# Reading a Nanobody Interface on a Thioredoxin Family Protein

A single cysteine, set just after a glycine-rich loop, gives this site its character. It is small and only weakly polar, and its surroundings change within a few ångströms: a proline on one side, exposed backbone on another, charged residues a little farther off. The target is a thioredoxin family protein from *Leptospira*, and the binder is a nanobody. Every structure and every binding outcome below is a computer prediction from modeled complexes, not a laboratory measurement.

Target sequence: MEIQLVYETTCPNKETTKRLIENILLTHGILTDIIEIDKDDPNAPNFAKNLSSPTILIDGKDIEEGTEGPGGNSCRLYKNESGKLSGIPPRHLLENAILEANRKIH

Starting nanobody sequence: QVQLQESGGGLVQPGGSLRLSCAASGSTFIIYQMGWYRQVPGKERELVATILINGRTDFADSARGRFTISRGNAKNTVYLQMNNLKPEDTAVYYCWSLSDDPDSEVTWGQGTQVTVSS

Residues are numbered sequentially along each chain shown, not by an antibody numbering scheme.

The cysteine is the target's C75. Near it lie the target's P12 and N13, the loop P70 to S74, and a strand edge running through K84, L85 and S86. The target's E8 and D40 add negative charge, with K39 close by. In the starting model, the binder's Y32 and Q33 (CDR1) sit over C75, R56 (CDR2) forms salt bridges with E8 and D40, and CDR3 runs along the strand edge, where V106 pairs backbone to backbone with L85. Each round changes the best design so far and is compared with it.

## Round 1: D103G

D103 lies in CDR3, where its backbone, not its side chain, hydrogen-bonds to the target's S86. The swap to glycine removes a charged side chain that has no listed contact of its own.

The result is a better predicted binder, and G103 is carried forward. The backbone at 103 now bonds to both N13 and S86, and the neighboring E105 gains contact with K84. S104 gives up its bonds to N13 and to the backbone of G87. Probably the small, flexible glycine lets the chain settle closer to N13.

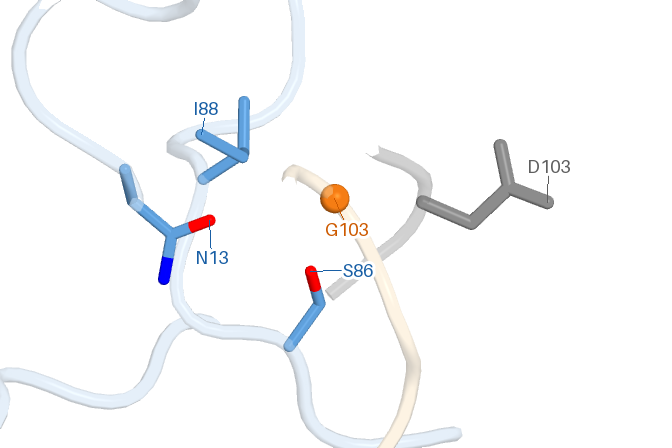
D103G, with the old side chain in gray, the new residue in orange and the target's N13, S86 and I88 in blue. Here and below, any dashes link polar atoms that lie close in one sampled model; the description keeps to bonds found in a majority of the models.

## Round 2: L52F, T57D and V106A

Two of these swaps are in CDR2 and one is in CDR3. L52 rests against the target's N73, T57 offers a backbone hydrogen bond to N73, and V106 nestles against L77 and L85 while pairing with L85 through the backbone.

The calculation strongly disfavors the trio, so none is kept. The model no longer places the binder reliably, which leaves no new contacts to interpret. Alanine offers less nonpolar surface than valine beside L77 and L85, but with three changes at once the blame cannot be assigned.

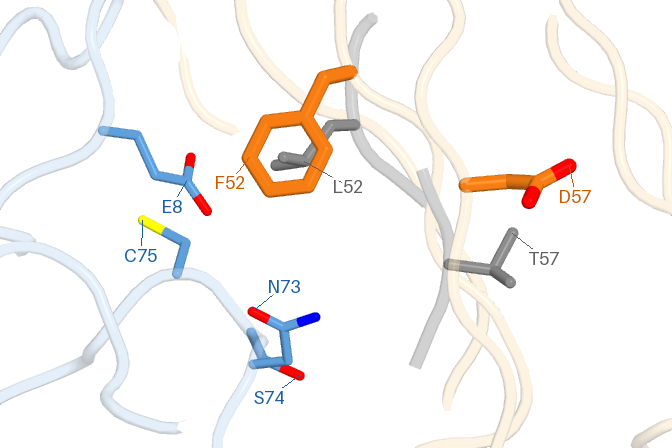
L52F and T57D, near the target's E8, N73, S74 and C75.

## Round 3: I30R, L52Q and D58E

I30, in CDR1, has no steady contact with the target. In CDR2, L52 again lies against N73, while D58 touches G71 and N73 and its side chain hydrogen-bonds to the backbone of N73.

Predicted binding is stronger, and all three swaps are carried forward. Q52 now hydrogen-bonds to E8 and to the backbone of N73. E58 keeps its bond to N73 and spreads over P70, G71, N73 and S74, while R30 still touches nothing steadily. A polar side chain plausibly suits the space between E8 and the loop better than leucine does, though the gain belongs to the set.

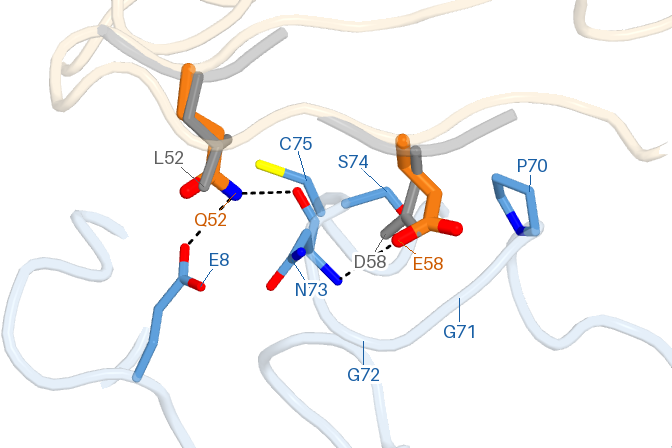
L52Q and D58E, near the target's E8, N73, S74 and the P70 to G72 loop.

## Round 4: E105L

E105, in CDR3, hydrogen-bonds to the target's N80 and lies along K84. Leucine is similar in size but has neither charge nor hydrogen-bonding groups in its side chain.

Predicted binding is much weaker, and E105 stays. L105 makes only faint contact with N80, K84, L85 and S86, and G103 loses its backbone bond to N13. The likely reason is that leucine cannot replace a negative, hydrogen-bonding group beside a lysine and an asparagine.

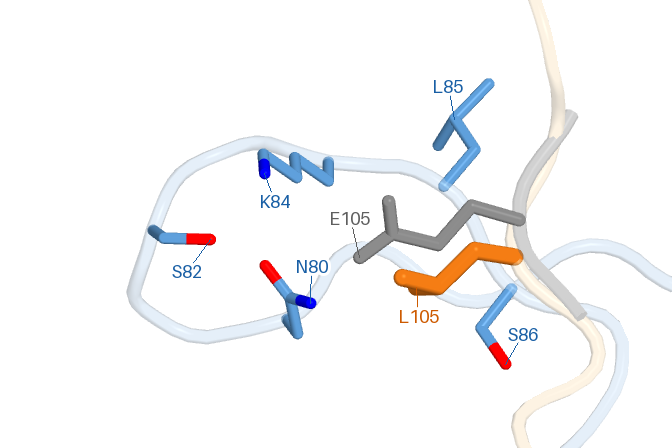
E105L, beside the target's N80, S82, K84, L85 and S86.

## Round 5: Q33E

Q33, in CDR1, lies against C75, and its side chain hydrogen-bonds to that residue's backbone. Glutamate has nearly the same shape but carries a negative charge.

This swap is favored by the calculation, and E33 joins the best design so far. E33 keeps the bond to the backbone of C75 and also touches S74, which T50 now contacts too. The added contact with S74 may help, but the change is small and explains the gain only in part.

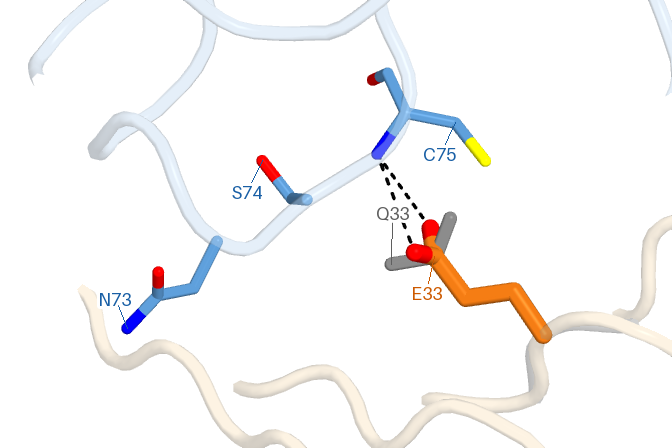
Q33E, near the target's N73, S74 and C75.

## Round 6: T57N, F59Q and P102T

T57 makes its backbone bond to N73. F59, also in CDR2, only grazes P70, and P102, in CDR3, sits lightly near P12, N13 and T16.

The combination is a far poorer predicted binder and is set aside. N57 keeps the backbone bond, Q59 loses touch with the target, and T102 stays loosely near the same residues, with I88 added. Elsewhere, E58 parts from S74 and D100 from P12. These modest losses do not fully account for so large a drop, and no single swap can be singled out.

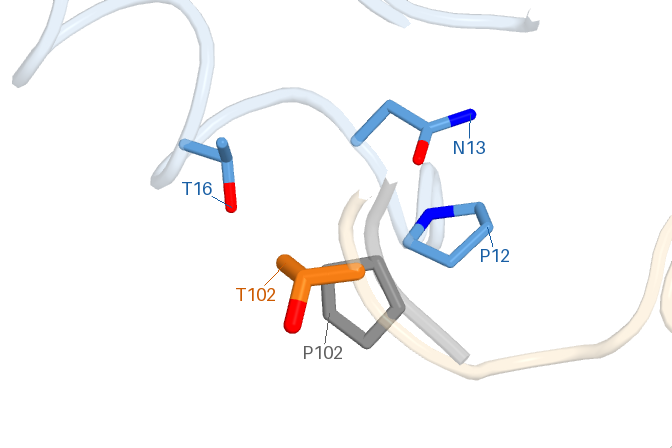
P102T, near the target's P12, N13 and T16.

## Round 7: Q52S, R56K and F59L

All three positions are in CDR2. Q52 bonds to E8 and to the backbone of N73, R56 bridges E8 and D40 while resting on N73, and F59 brushes P70.

Predicted binding is weaker, and the earlier residues remain. S52 reaches nothing steadily, K56 keeps D40 but loses E8, and L59 has no lasting contact. Serine is probably too short to do glutamine's work here, although the three effects cannot be separated.

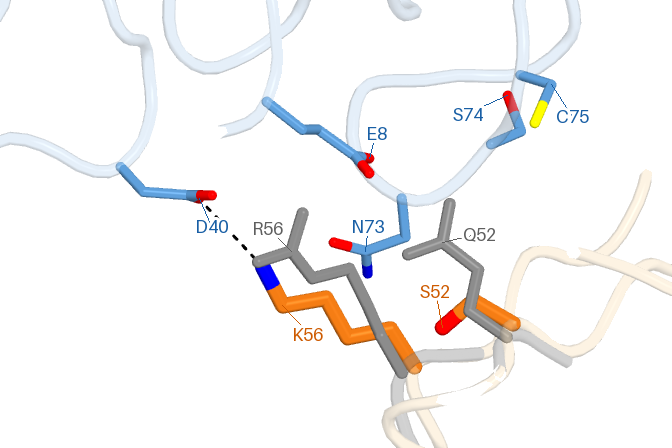
Q52S and R56K, near the target's E8, D40, N73, S74 and C75.

## Round 8: P102K

P102 returns, this time alone, with its light contacts to P12, N13 and T16. Lysine replaces a compact, rigid, nonpolar residue with a long, positively charged one.

The calculation disfavors this heavily, and P102 is retained. K102 finds no steady partner, and the adjacent G103 loses its backbone bond to N13. A likely reading is that proline's stiffness helps hold this part of CDR3 in position.

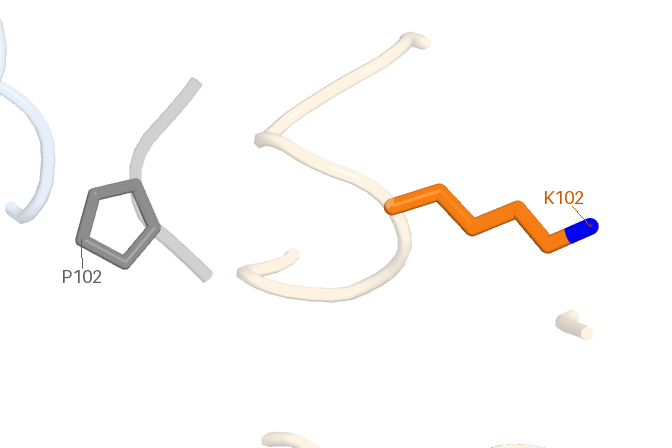
P102K, with the old binder laid onto the new pose and no target residue close enough to be drawn.

## Round 9: Y32P

Y32, in CDR1, hydrogen-bonds to E8 and T10, and its ring lies against T10, P12 and C75. Proline has no aromatic ring and no hydroxyl.

The variant is a much poorer predicted binder, so Y32 stays. The model cannot settle on a dependable placement, and no replacement contacts can be read. Losing both the ring and the hydrogen bonds is the simplest explanation.

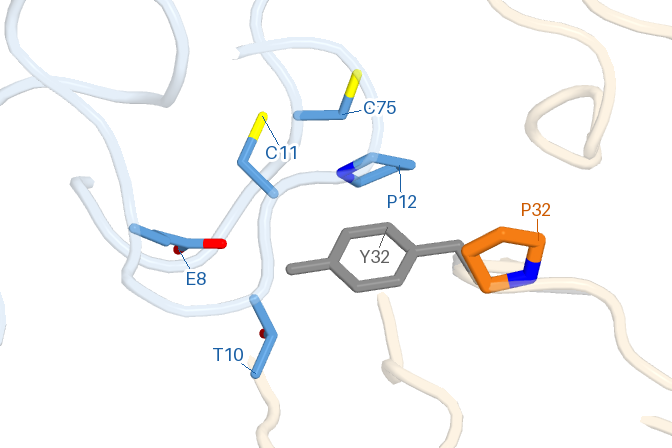
Y32P, near the target's E8, T10, C11, P12 and C75.

## Round 10: Y32F, L98D and V106G

Y32F keeps the ring but removes the hydroxyl. In CDR3, L98 covers C75, and V106 rests on L77 and L85 while pairing with L85 through the backbone.

Predicted binding falls sharply, and all three swaps are dropped. Again the binder has no trustworthy position in the model. An acid at 98 would put charge against a largely nonpolar patch, a plausible problem, but this round does not isolate it.

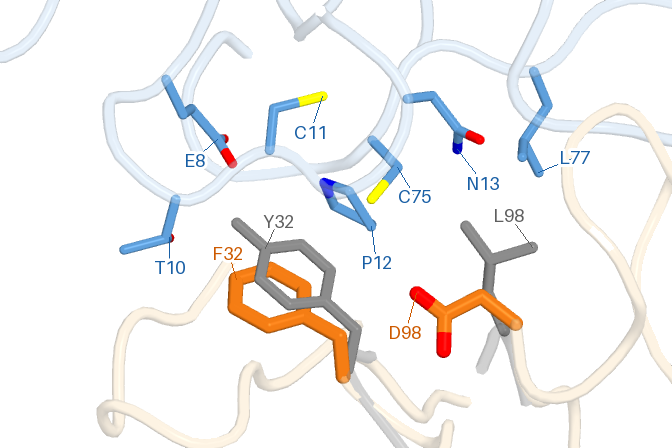
Y32F and L98D, laid onto the earlier design's pose, with the target's E8, P12, C75 and L77 among the residues drawn.

## Round 11: E58D

E58 lies over P70, G71, N73 and S74. Aspartate carries the same charge on a side chain one carbon shorter.

The calculation sees essentially no difference, and E58 is kept. D58 touches only G71 and N73, but its side chain hydrogen-bonds to the backbone of G72 and N73. T57 loses its backbone bond to N73, and D100 its contact with P12. The new bonds may roughly offset the lost contacts.

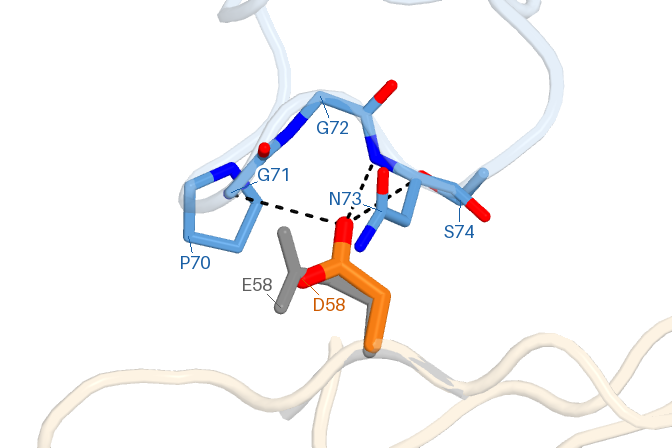
E58D, over the target's P70, G71, G72, N73 and S74.

## Round 12: Y32E

Y32 is tested once more, with its bonds to E8 and T10 and its ring against T10, P12 and C75. Glutamate brings a flexible, negatively charged chain.

Predicted binding is weaker, and tyrosine remains. E32 touches only P12, and T50 loses S74. Without an aromatic ring, the side chain probably cannot cover this surface as tyrosine does.

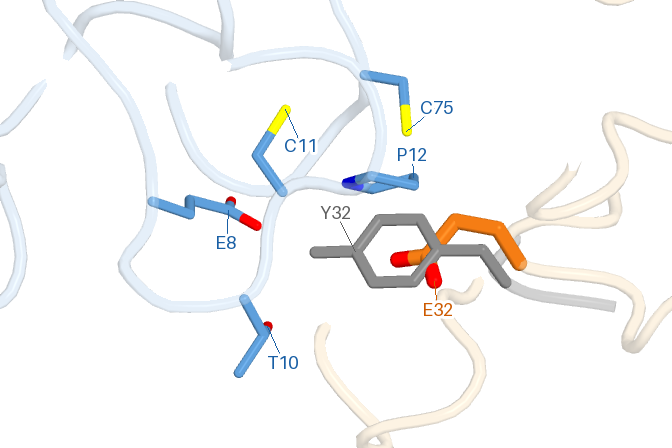
Y32E, near the target's E8, T10, C11, P12 and C75.

## Round 13: W96I

W96, in CDR3, lies against the target's L77. Isoleucine is also nonpolar but much smaller, and it is not aromatic.

The swap yields a better predicted binder, and I96 is carried forward. Yet I96 makes no steady contact with the target, so the listed contacts do not explain the gain.

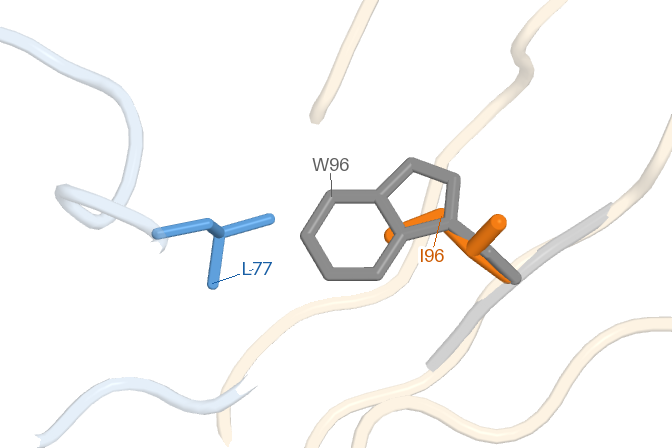
W96I, near the target's L77.

## Round 14: E33V, Q52N and D100F

E33 touches S74 and C75 and bonds to the backbone of C75. Q52 bonds to E8 and to the backbone of N73, and D100, in CDR3, rests against P12.

The set is strongly disfavored by the calculation and goes no further. V33 keeps only C75, N52 keeps E8 but not N73, and F100 still meets P12. Y32 loses T10, while N54 gains a bond to it. Valine cannot make glutamate's side-chain hydrogen bond, which may contribute, but the share of each swap is unknown.

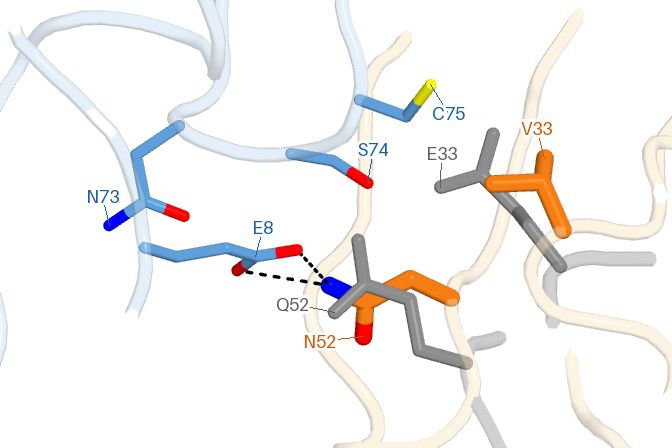
E33V and Q52N, near the target's E8, N73, S74 and C75.

## Round 15: G103F

G103 holds N13 and S86 through its backbone. Phenylalanine puts a large aromatic side chain there.

Predicted binding is weaker, and glycine stays. F103 keeps S86 but loses N13. S104 regains bonds to N13 and G87, while E105 leaves K84. As with the original aspartate, a side chain at 103 seems to keep the backbone from bonding to N13.

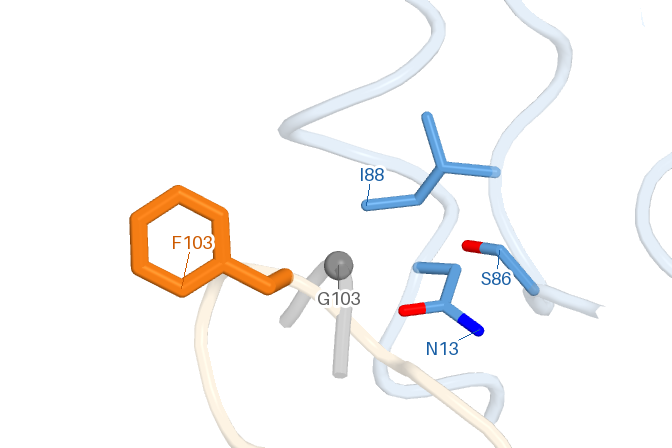
G103F, near the target's N13, S86 and I88.

## Round 16: T50V, F59L and P102L

T50, in CDR2, touches S74. F59 grazes P70, and P102 sits lightly by P12, N13 and T16.

The trio is a far poorer predicted binder and is not adopted. V50 still meets S74, but L59 and L102 have no steady contact. Y32 exchanges its bonds to E8 and T10 for one to N13. That shift suggests a disturbed CDR1 contact, without showing which swap causes it.

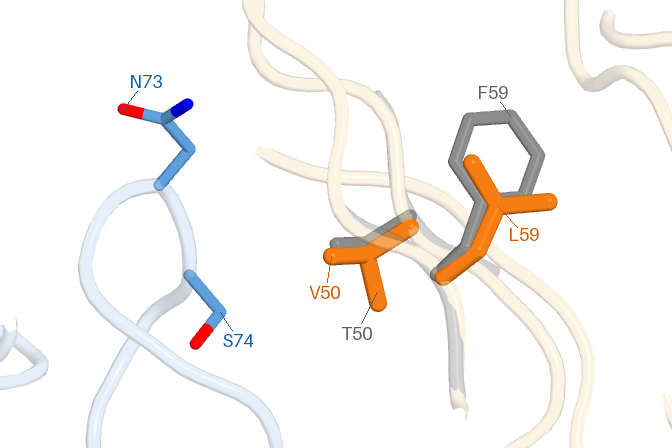
T50V and F59L, near the target's N73 and S74.

## Round 17: S99R

S99, in CDR3, comes only marginally near P12. Arginine is much longer and positively charged.

Predicted binding is practically unchanged, and S99 is kept. R99 is just as marginal near P12, while D100 loses P12 and G103 loses S86. The position appears to face largely away from the target, which would explain its tolerance.

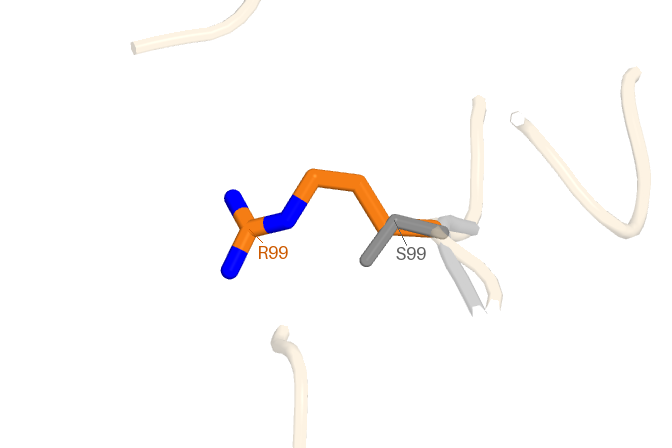
S99R, with no target residue close enough to be drawn.

## Round 18: L98E

L98 rests against C75. Glutamate replaces this nonpolar side chain with a charged one.

Predicted binding is far weaker, and leucine stays. The binder's placement becomes unreliable, so no new contacts can be described. A negative charge is probably a poor match for the surface around C75, which also fits the earlier set containing L98D.

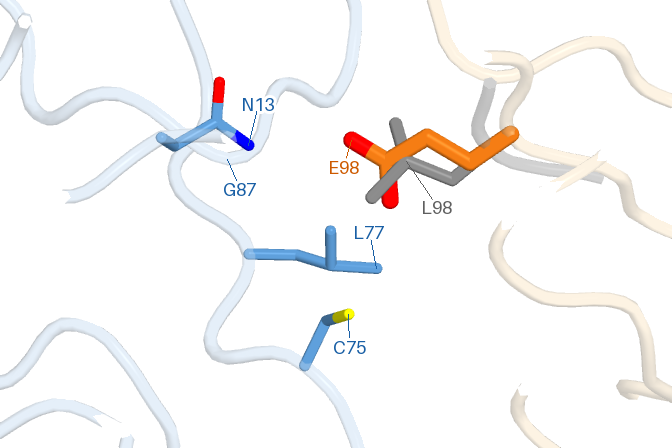
L98E, laid onto the earlier design's pose, near the target's N13, C75, L77 and G87.

## The best design after the last round

The best design overall is the one reached with W96I. It carries I30R, Q33E, L52Q, D58E, W96I and D103G, and its predicted binding is far stronger than that of the start.

Final nanobody sequence: QVQLQESGGGLVQPGGSLRLSCAASGSTFRIYEMGWYRQVPGKERELVATIQINGRTEFADSARGRFTISRGNAKNTVYLQMNNLKPEDTAVYYCISLSDDPGSEVTWGQGTQVTVSS

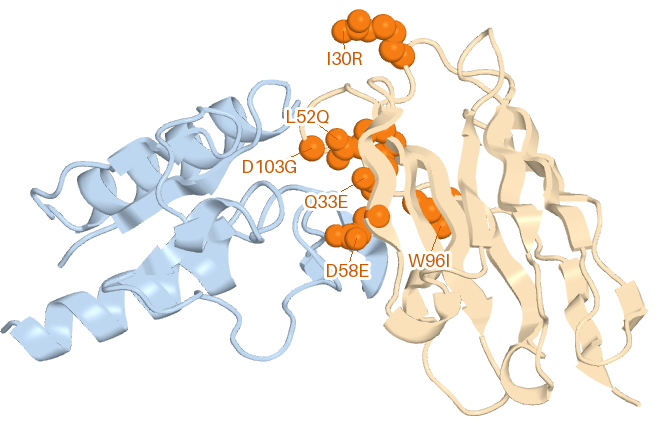
The whole final complex, with the target in pale blue, the binder in pale orange and the side chains that differ from the start as orange spheres.

## What this target wants from a binder

The predictions favor an aromatic, hydrogen-bonding residue at binder position 32, where tyrosine covers the target's T10, P12 and C75 and bonds to E8 and T10. Proline and glutamate each do worse there alone. Phenylalanine was tried only in a losing set, so the hydroxyl's own value is unsettled. Position 98 calls for a nonpolar side chain against C75, and an acid there should be avoided.

Beside the target's N80 and K84, position 105 favors glutamate over leucine. Position 103 favors glycine, whose backbone reaches both N13 and S86. Proline at 102 is worth keeping despite its light contacts: lysine alone is costly, and the sets containing threonine or leucine also fail.

Around the glycine-rich loop, the predictions favor side chains that can hydrogen-bond to exposed backbone. Glutamate at 33 does so at C75, and glutamine at 52 reaches both E8 and N73, though 52 was never tested alone. Position 58 accepts either acid. Arginine at 56 suits the acidic pair E8 and D40, but its advantage over lysine was not isolated. Valine at 106 fits L77 and L85, and both sets that shrink it lose the pose, again without isolating the cause.

Finally, contacts are a guide, not a full account. Isoleucine at 96 is favored although it touches the target less than tryptophan did.